Side-chain substitutions in a minibinder against a bacterial DUF960 domain-containing protein

The site on this bacterial DUF960 domain-containing protein posed a mixed chemical problem. A binder had to cover a helical face bearing leucine and aromatic side chains, satisfy the backbone of an adjacent strand, and fit among the lysines around both.

Target sequence: MFDKSNRYMTKGIQQEIPLELQLFMWNCIDKLKEQENKVDYLQVFEITEHRADDIFYQIIEHSQEVPEYNKTYKVCSKKVVNAKVFVIDDETHSTMLLAQEY

Starting binder, 77 residues: NPLRRLSRAEMRAILREKARLAAEQARDPRDGRYVSLTEVLREVYRKFGITDRDFNDGMRRHSSLFGDPAAFRAVFQ

Computed backbone of the complex, before any changes:
Amino acid sequence: MFDKSNRYMTKGIQQEIPLELQLFMWNCIDKLKEQENKVDYLQVFEITEHRADDIFYQIIEHSQEVPEYNKTYKVCSKKVVNAKVFVIDDETHSTMLLAQEY
Amino acid sequence: NPLRRLSRAEMRAILREKARLAAEQARDPRDGRYVSLTEVLREVYRKFGITDRDFNDGMRRHSSLFGDPAAFRAVFQ
């Protein structure tokens, strides 16, 4: 599942999500696979902007339902975005898309 | 194959080319609504003579290009 040989993204992802966050999210999935965890066909990323002491930063929550997995990262990127992102495996390829594109 | 340790300048050039190819593919109406990340990465790797392992090492060592080195180092193996 989520083989590196057949990875796609929507044009919405290309346009709206900074390159570094795209790479980050794909590598979160790769890290989950490497830890020998079962991967769900649906991977969920919630990207939110936060402010603390006049500093903006990103929180990225990576989750799947079965088996239950949830991990939160604090990331500083040059472009701050708010987005919900799905990565879906359909047995032949996997696609990163905005939740609103589902 | 031995690990090719990419310089900061090389990493910048690689990332710029990746972004350019993805944007070019995204603007082509004949390719549908998707961008093939696998194809984009394969072409970038071919052009610069690097492997996925070299690229991931570069992402880890030059993670300061993105502002938060610790988070990026944690996920790039």

In the starting model, the binder's short strand and the beginning of its second helix ran along target residues Arg7 to Lys11. Its third and fourth helices lay against the target helix carrying Glu20, Leu23 and Phe24, and its first helix reached target Gln14, Leu19 and Leu23. All structures and effects on binding here are a prediction model's estimates, presumably sensible but never measured. Each trial was compared with the parent sequence, meaning the best design up to that point.

Trial 1, Val75Ala, was expected to reduce affinity. In the parent sequence, this valine on the binder's fourth helix nestled against target Phe24, Asn27, Cys28 and Tyr73. The alanine variant could not be placed on the target with confidence, so its contacts were unknown. A lone methyl group was probably too small to fill the space that the branched valine had occupied, and valine stayed.

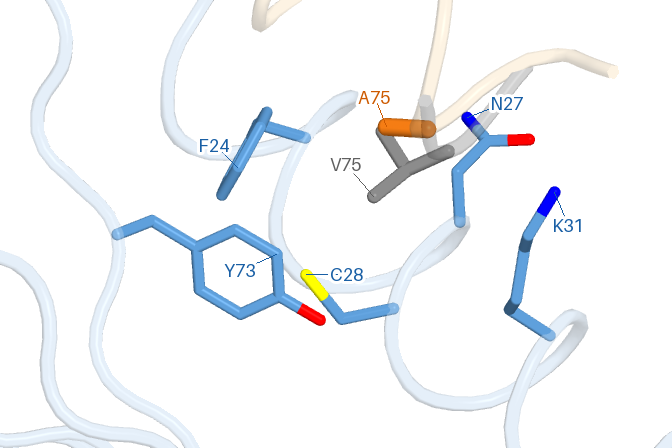
Binder Val75Ala, with the old side chain in gray, the new one in orange, and target Phe24, Asn27, Cys28, Lys31 and Tyr73 in blue. Dashes in these pictures mark polar contacts in a single prediction; the discussion ignores those that don't recur across predictions.

Trial 2 made Val75Asp at the same position and was expected to reduce affinity greatly. Again the model gave no reliable bound arrangement. Aspartate is close to valine in size, but a carboxylate set against target Phe24 and Tyr73 would have to shed water with little compensation. The position appeared to need nonpolar character as well as volume.

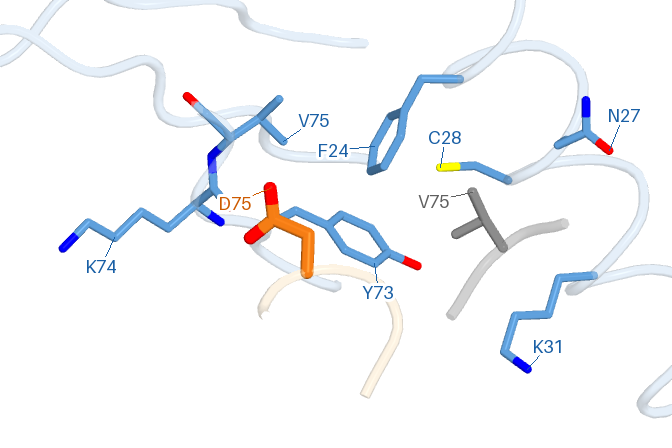
Binder Val75Asp, laid onto the earlier design's pose, with target Phe24, Asn27, Cys28, Lys31, Tyr73, Lys74 and Val75.

In trial 3, Phe66Asn was expected to reduce affinity sharply. The phenylalanine, on the binder's third helix, had rested against target Glu20, whereas the variant's placement was uncertain. An aromatic ring can cover the methylene groups of a glutamate while also bracing its own helix. The small, polar asparagine may have done neither, and it was not kept.

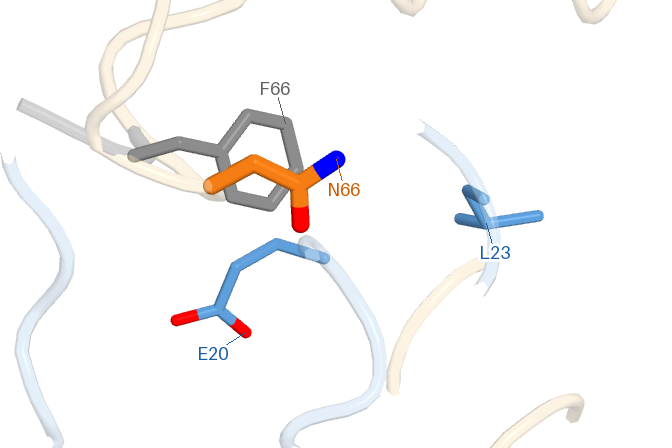
Binder Phe66Asn, superimposed on the earlier design's pose, with target Glu20 and Leu23.

Ala74Glu, in trial 4, was expected to enhance affinity. The alanine on the binder's fourth helix had made a backbone hydrogen bond to target Lys31, while the glutamate formed salt bridges with target Lys31 and Lys71. A longer, negatively charged side chain probably suited this edge of the site because it could reach the lysines while remaining partly in water. Glu74 became part of the parent sequence.

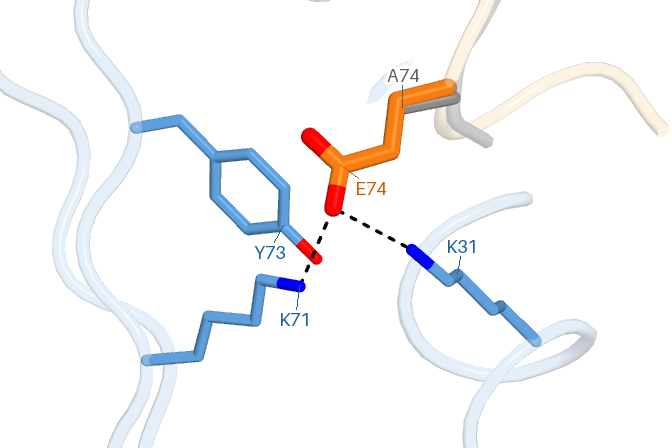
Binder Ala74Glu beside target Lys31, Lys71 and Tyr73.

Trial 5, Ser36Glu, was expected to reduce affinity by a large margin. Both the old and new residues on the binder's strand lay against target Tyr8, so the contacts did not explain the difference. One possibility was that a larger, charged group was awkward so close to the paired backbones. Serine was retained.

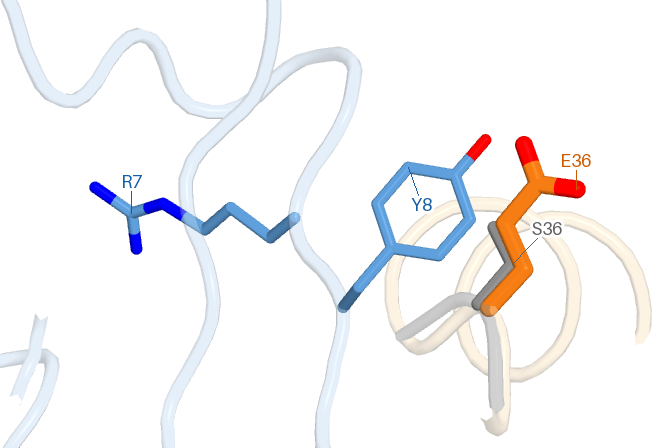
Binder Ser36Glu beside target Arg7 and Tyr8.

With Asp52Tyr in trial 6, a large reduction in affinity was expected. The aspartate on the binder's third helix had formed a salt bridge with target Lys4, and the tyrosine variant yielded no trustworthy complex for comparison. Although the charge pair was necessarily gone, that need not have been the cause, since the bulky ring may itself have been hard to accommodate. The parent sequence kept its aspartate.

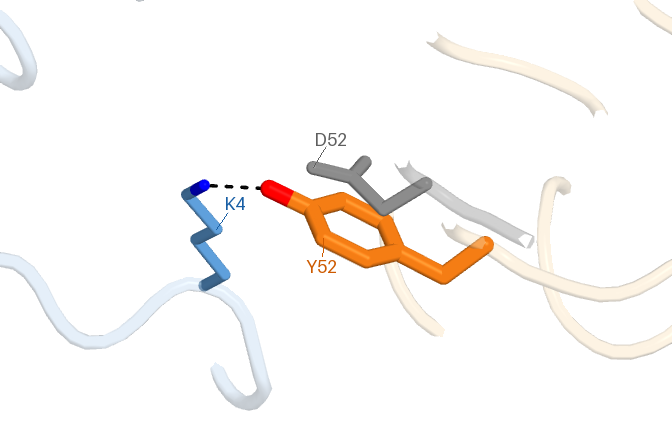
Binder Asp52Tyr with target Lys4.

Trial 7 introduced Pro69Ser, which was expected to enhance affinity greatly. Neither residue, in the loop before the binder's fourth helix, made a persistent contact with the target in this comparison. Elsewhere, binder Leu15 and Lys18 lost contact with target Leu19, which hardly accounted for a gain. Releasing proline's backbone constraint may have let the neighboring helices settle more comfortably. Ser69 was carried forward alongside Glu74.

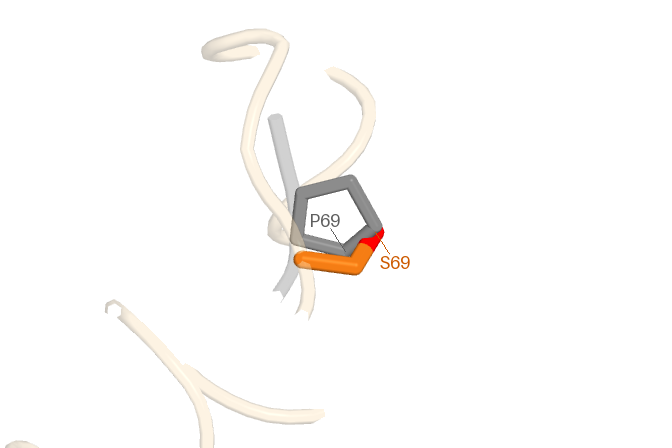
Binder Pro69Ser, with no target residue near enough to be drawn.

In trial 8, Gly67Pro in the same loop was expected to reduce affinity strongly. Glycine had only grazed target Cys76, whereas proline pressed against Cys76 and Ser77. Binder Lys18 regained target Leu19, but binder Val75 lost its contact with target Cys28. Glycine allows backbone angles that proline cannot adopt, so the added local contact may have come at the cost of distorting the loop and shifting the fourth helix. Glycine remained.

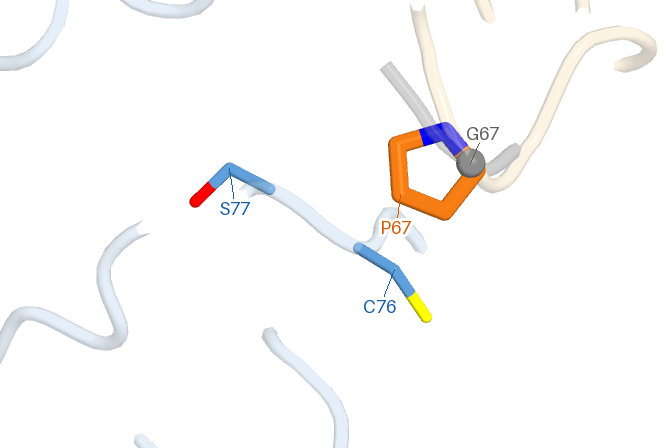
Binder Gly67Pro next to target Cys76 and Ser77.

Val35Leu, the substitution in trial 9, was expected to reduce affinity. On the binder's strand, leucine preserved valine's backbone hydrogen bond with target Met9 and its packing against Met9 and Gln14. Binder Ala26, however, lost contact with target Gln14, while binder Lys18 picked up target Leu19. Leucine is longer and less inclined to form a strand, and it may have nudged the first helix out of position. It was not adopted.

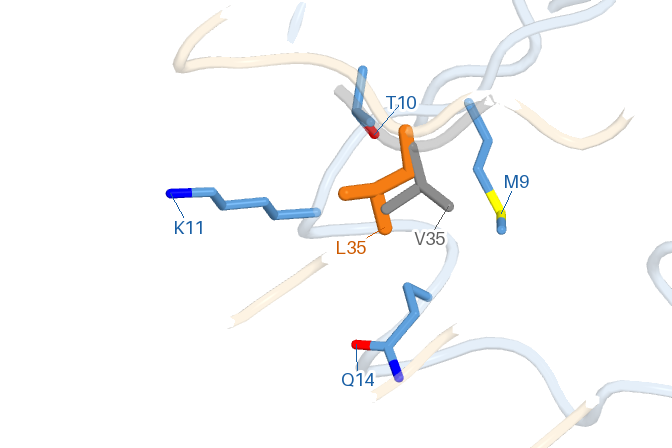
Binder Val35Leu with target Met9, Thr10, Lys11 and Gln14.

Trial 10 reversed a charge with Glu74Lys and was expected to reduce affinity greatly. In the current parent sequence, the glutamate lay against target Lys31 and formed a salt bridge with target Lys71. The lysine lost that bridge and merely brushed Lys31. Contacts gained by binder Lys18, Leu37 and Thr38, with target Leu19, Met9 and Asn6 respectively, apparently did not compensate. Together with the alanine comparison, this suggested that the target's lysines favored an acid here and repelled a base, and Glu74 stayed.

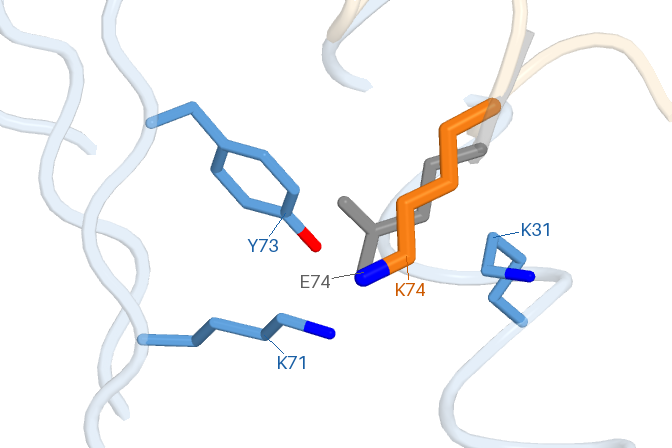
Binder Glu74Lys beside target Lys31, Lys71 and Tyr73.

Asp68Ser, in trial 11, was expected to leave affinity about the same. The aspartate in the binder's loop had scarcely reached target Cys76. Serine sat against target Val75 and Cys76 and made a backbone-to-backbone hydrogen bond with the latter. A closer approach at this loop thus brought no clear predicted benefit, and the parent sequence was unchanged.

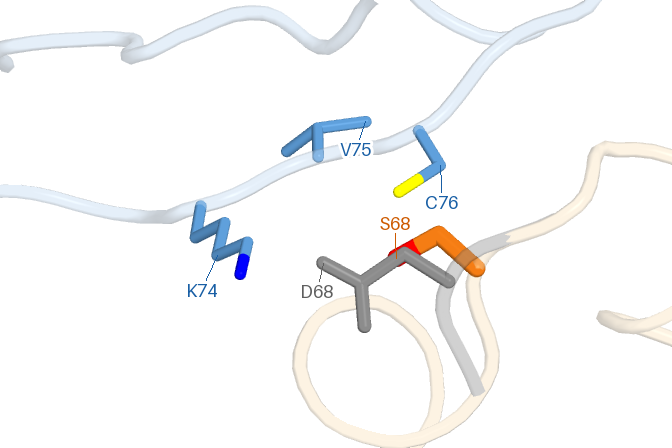
Binder Asp68Ser near target Lys74, Val75 and Cys76.

Trial 12 repeated Val75Ala, now with Glu74 and Ser69 present, and a large reduction in affinity was expected. Alanine still touched target Phe24 and made a backbone hydrogen bond to target Asn27, but valine's packing against Asn27, Cys28 and Tyr73 was gone. So was the salt bridge from binder Glu74 to target Lys71. Binder Leu15 and Lys18 gained contact with target Leu19, and binder Phe66 gained a backbone hydrogen bond with target Lys78. These scattered changes suggested that the binder had shifted, and that the valine, which was retained, both filled a hollow and helped position its neighbor.

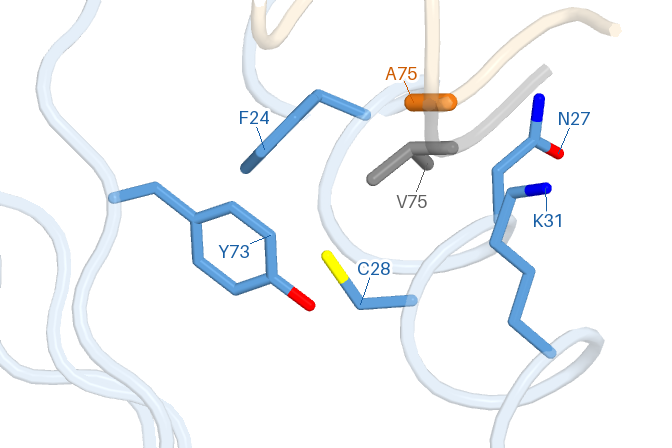
Binder Val75Ala among target Phe24, Asn27, Cys28, Lys31 and Tyr73.

For Thr38Ser in trial 13, little change in affinity was expected. Threonine, near the start of the binder's second helix, had hydrogen-bonded to the backbone of target Lys4 and Arg7 and leaned on Ser5. Serine kept these interactions, including the main-chain pairing with Arg7, and added hydrogen bonds to the backbone of target Ser5 and Asn6. The shared hydroxyl and backbone seemed to matter more than threonine's methyl group. Thr38 stayed in place.

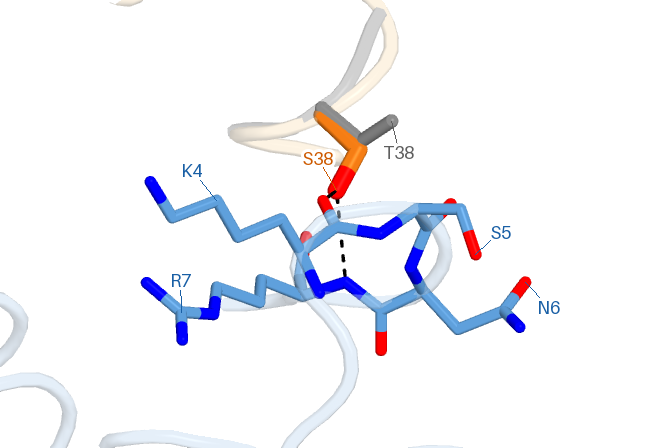
Binder Thr38Ser with target Lys4, Ser5, Asn6 and Arg7.

Trial 14, Val35Ala, was expected to reduce affinity severely. Alanine maintained the backbone hydrogen bond and packing with target Met9 but no longer reached target Gln14. Binder Ala26 also lost Gln14, although binder Ala22 gained a backbone hydrogen bond to it and binder Lys18 met target Leu19. Since both a larger and a smaller residue fared worse, valine's compact, beta-branched shape probably gave the best combination of fit and strand preference among those tried.

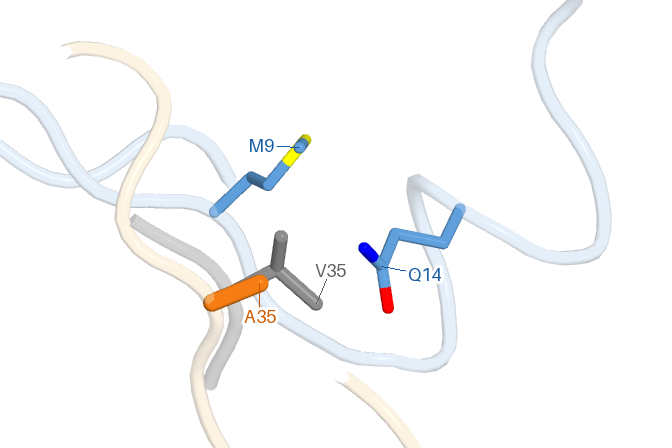
Binder Val35Ala beside target Met9 and Gln14.

In trial 15, Tyr34Met was expected to have little effect on affinity. The tyrosine on the binder's strand lay against target Tyr8 and Thr10 in the parent sequence, and methionine instead touched target Tyr8, Met9 and Thr95. A flexible nonpolar chain appeared to cover this surface about as well as the ring did. The substitution was not carried forward.

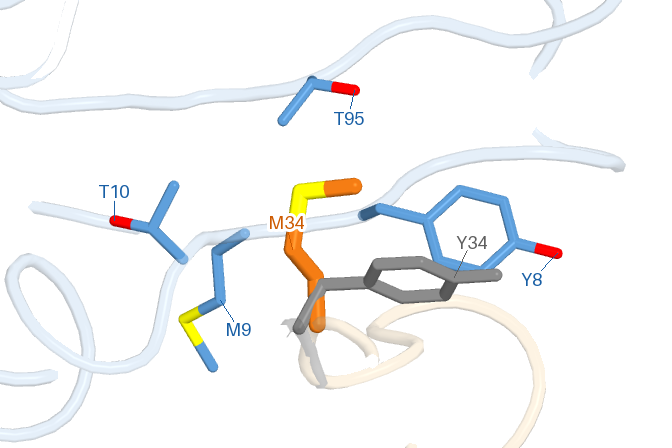
Binder Tyr34Met with target Tyr8, Met9, Thr10 and Thr95.

Asp68Arg, in trial 16, left the expected affinity essentially level. Like aspartate, arginine made only glancing contact with target Cys76. Acidic, neutral and basic residues had now performed alike at this binder position, which suggested that its side chain faced mostly toward solvent. Asp68 was retained.

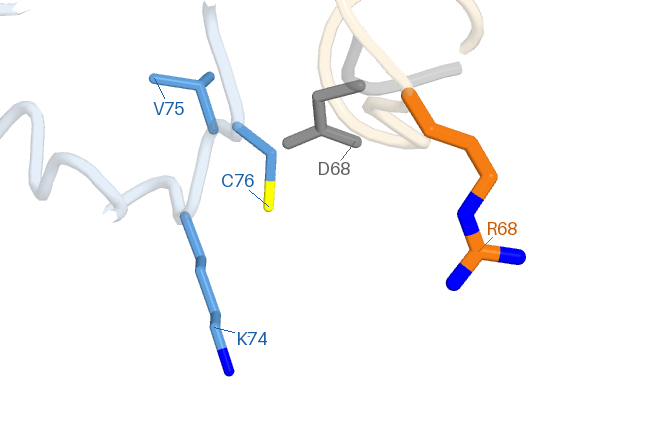
Binder Asp68Arg near target Lys74, Val75 and Cys76.

Trial 17 made Lys18Val and was expected to enhance affinity. Lysine on the binder's first helix had rested on target Leu23, whereas valine settled against target Leu19. Binder Leu37 also gained contact with target Met9 and Leu23. A short nonpolar side chain plausibly suited these leucines better than a long charged one, and may have left room for Leu37 to close in. Val18 joined the parent sequence.

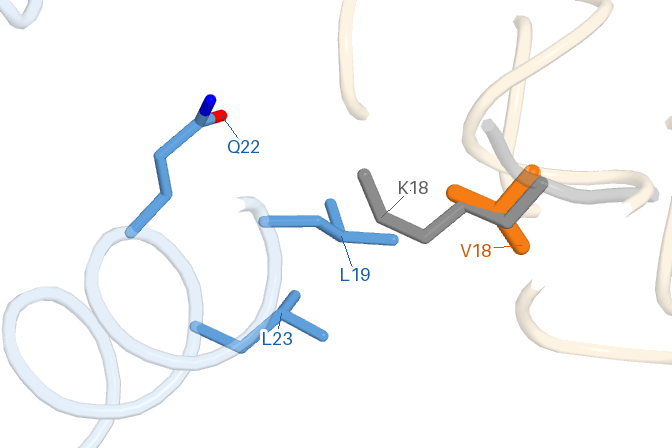
Binder Lys18Val beside target Leu19, Gln22 and Leu23.

Ser64Gly, in trial 18, was not expected to change affinity appreciably. The serine on the binder's third helix had just skimmed target Lys78, and glycine made no lasting target contact. Elsewhere, binder Tyr34 gained contact with target Tyr8. The serine side chain seemed to contribute little to the interface, but with no clear gain it stayed.

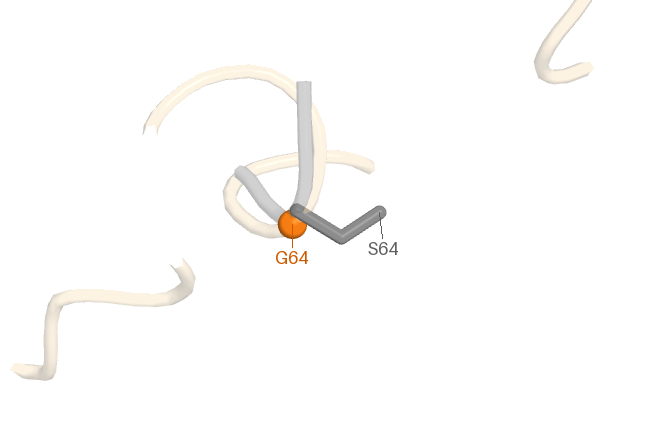
Binder Ser64Gly, with no target residue close enough to be shown.

In trial 19, Asp52Pro was expected to leave affinity roughly unchanged, and it was not adopted. The salt bridge to target Lys4 disappeared, and proline made no consistent target contact in its place. The bridge therefore looked dispensable, at least in this parent sequence. The earlier tyrosine result more likely reflected the ring's size or shape than the loss of charge.

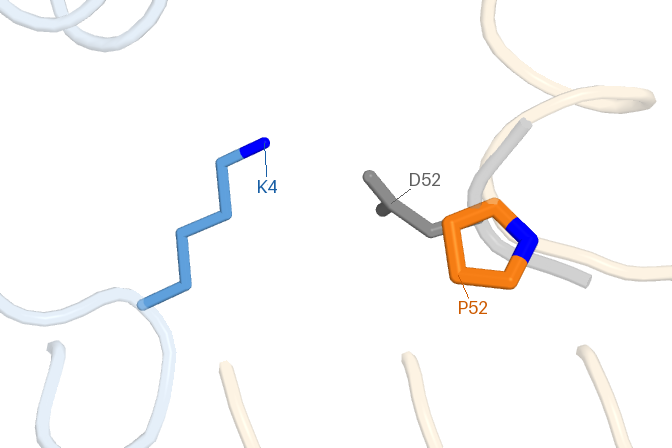
Binder Asp52Pro with target Lys4.

The best design overall was Lys18Val/Pro69Ser/Ala74Glu, a combination expected to enhance affinity greatly over the starting binder. Its interface was predicted with confidence, and in this model binder Ser69 also touched target Val75.

Final binder sequence: NPLRRLSRAEMRAILREVARLAAEQARDPRDGRYVSLTEVLREVYRKFGITDRDFNDGMRRHSSLFGDSAAFREVFQ

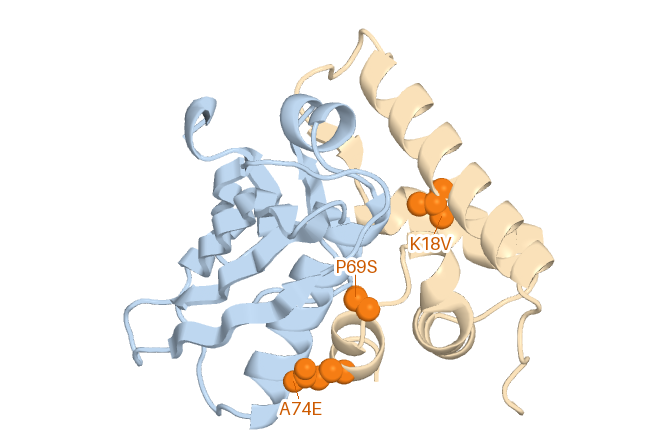
The whole final complex, with the target in pale blue, the binder in pale orange, and the side chains that differ from the start as orange spheres.

The predictions favored a binder that covered the target's helical face with well-fitted nonpolar side chains. Binder Val75, against target Phe24, Asn27, Cys28 and Tyr73, tolerated neither alanine nor aspartate. Phenylalanine was much preferred to asparagine at binder position 66, over target Glu20, and valine was preferred to lysine at position 18, by target Leu19. Binder Leu37, Phe55, Met59, Phe72 and Phe76 also lined this face, though they were never varied. At its edge, binder position 74 did best with an acid facing target Lys31 and Lys71.

Along the target's strand, the predictions favored backbone pairing supported by valine at binder position 35 and serine rather than glutamate at 36. Either threonine or serine served at 38, and either tyrosine or methionine at 34. The loop before the binder's fourth helix did best with glycine at 67 and serine at 69, while positions 64 and 68 accepted the alternatives tried. The binder choices to avoid, on these predictions, were proline at 67 or 69, a positive charge at 74, a bulky ring at 52, a larger or smaller residue at 35, and any loss of nonpolar bulk at 66 or 75.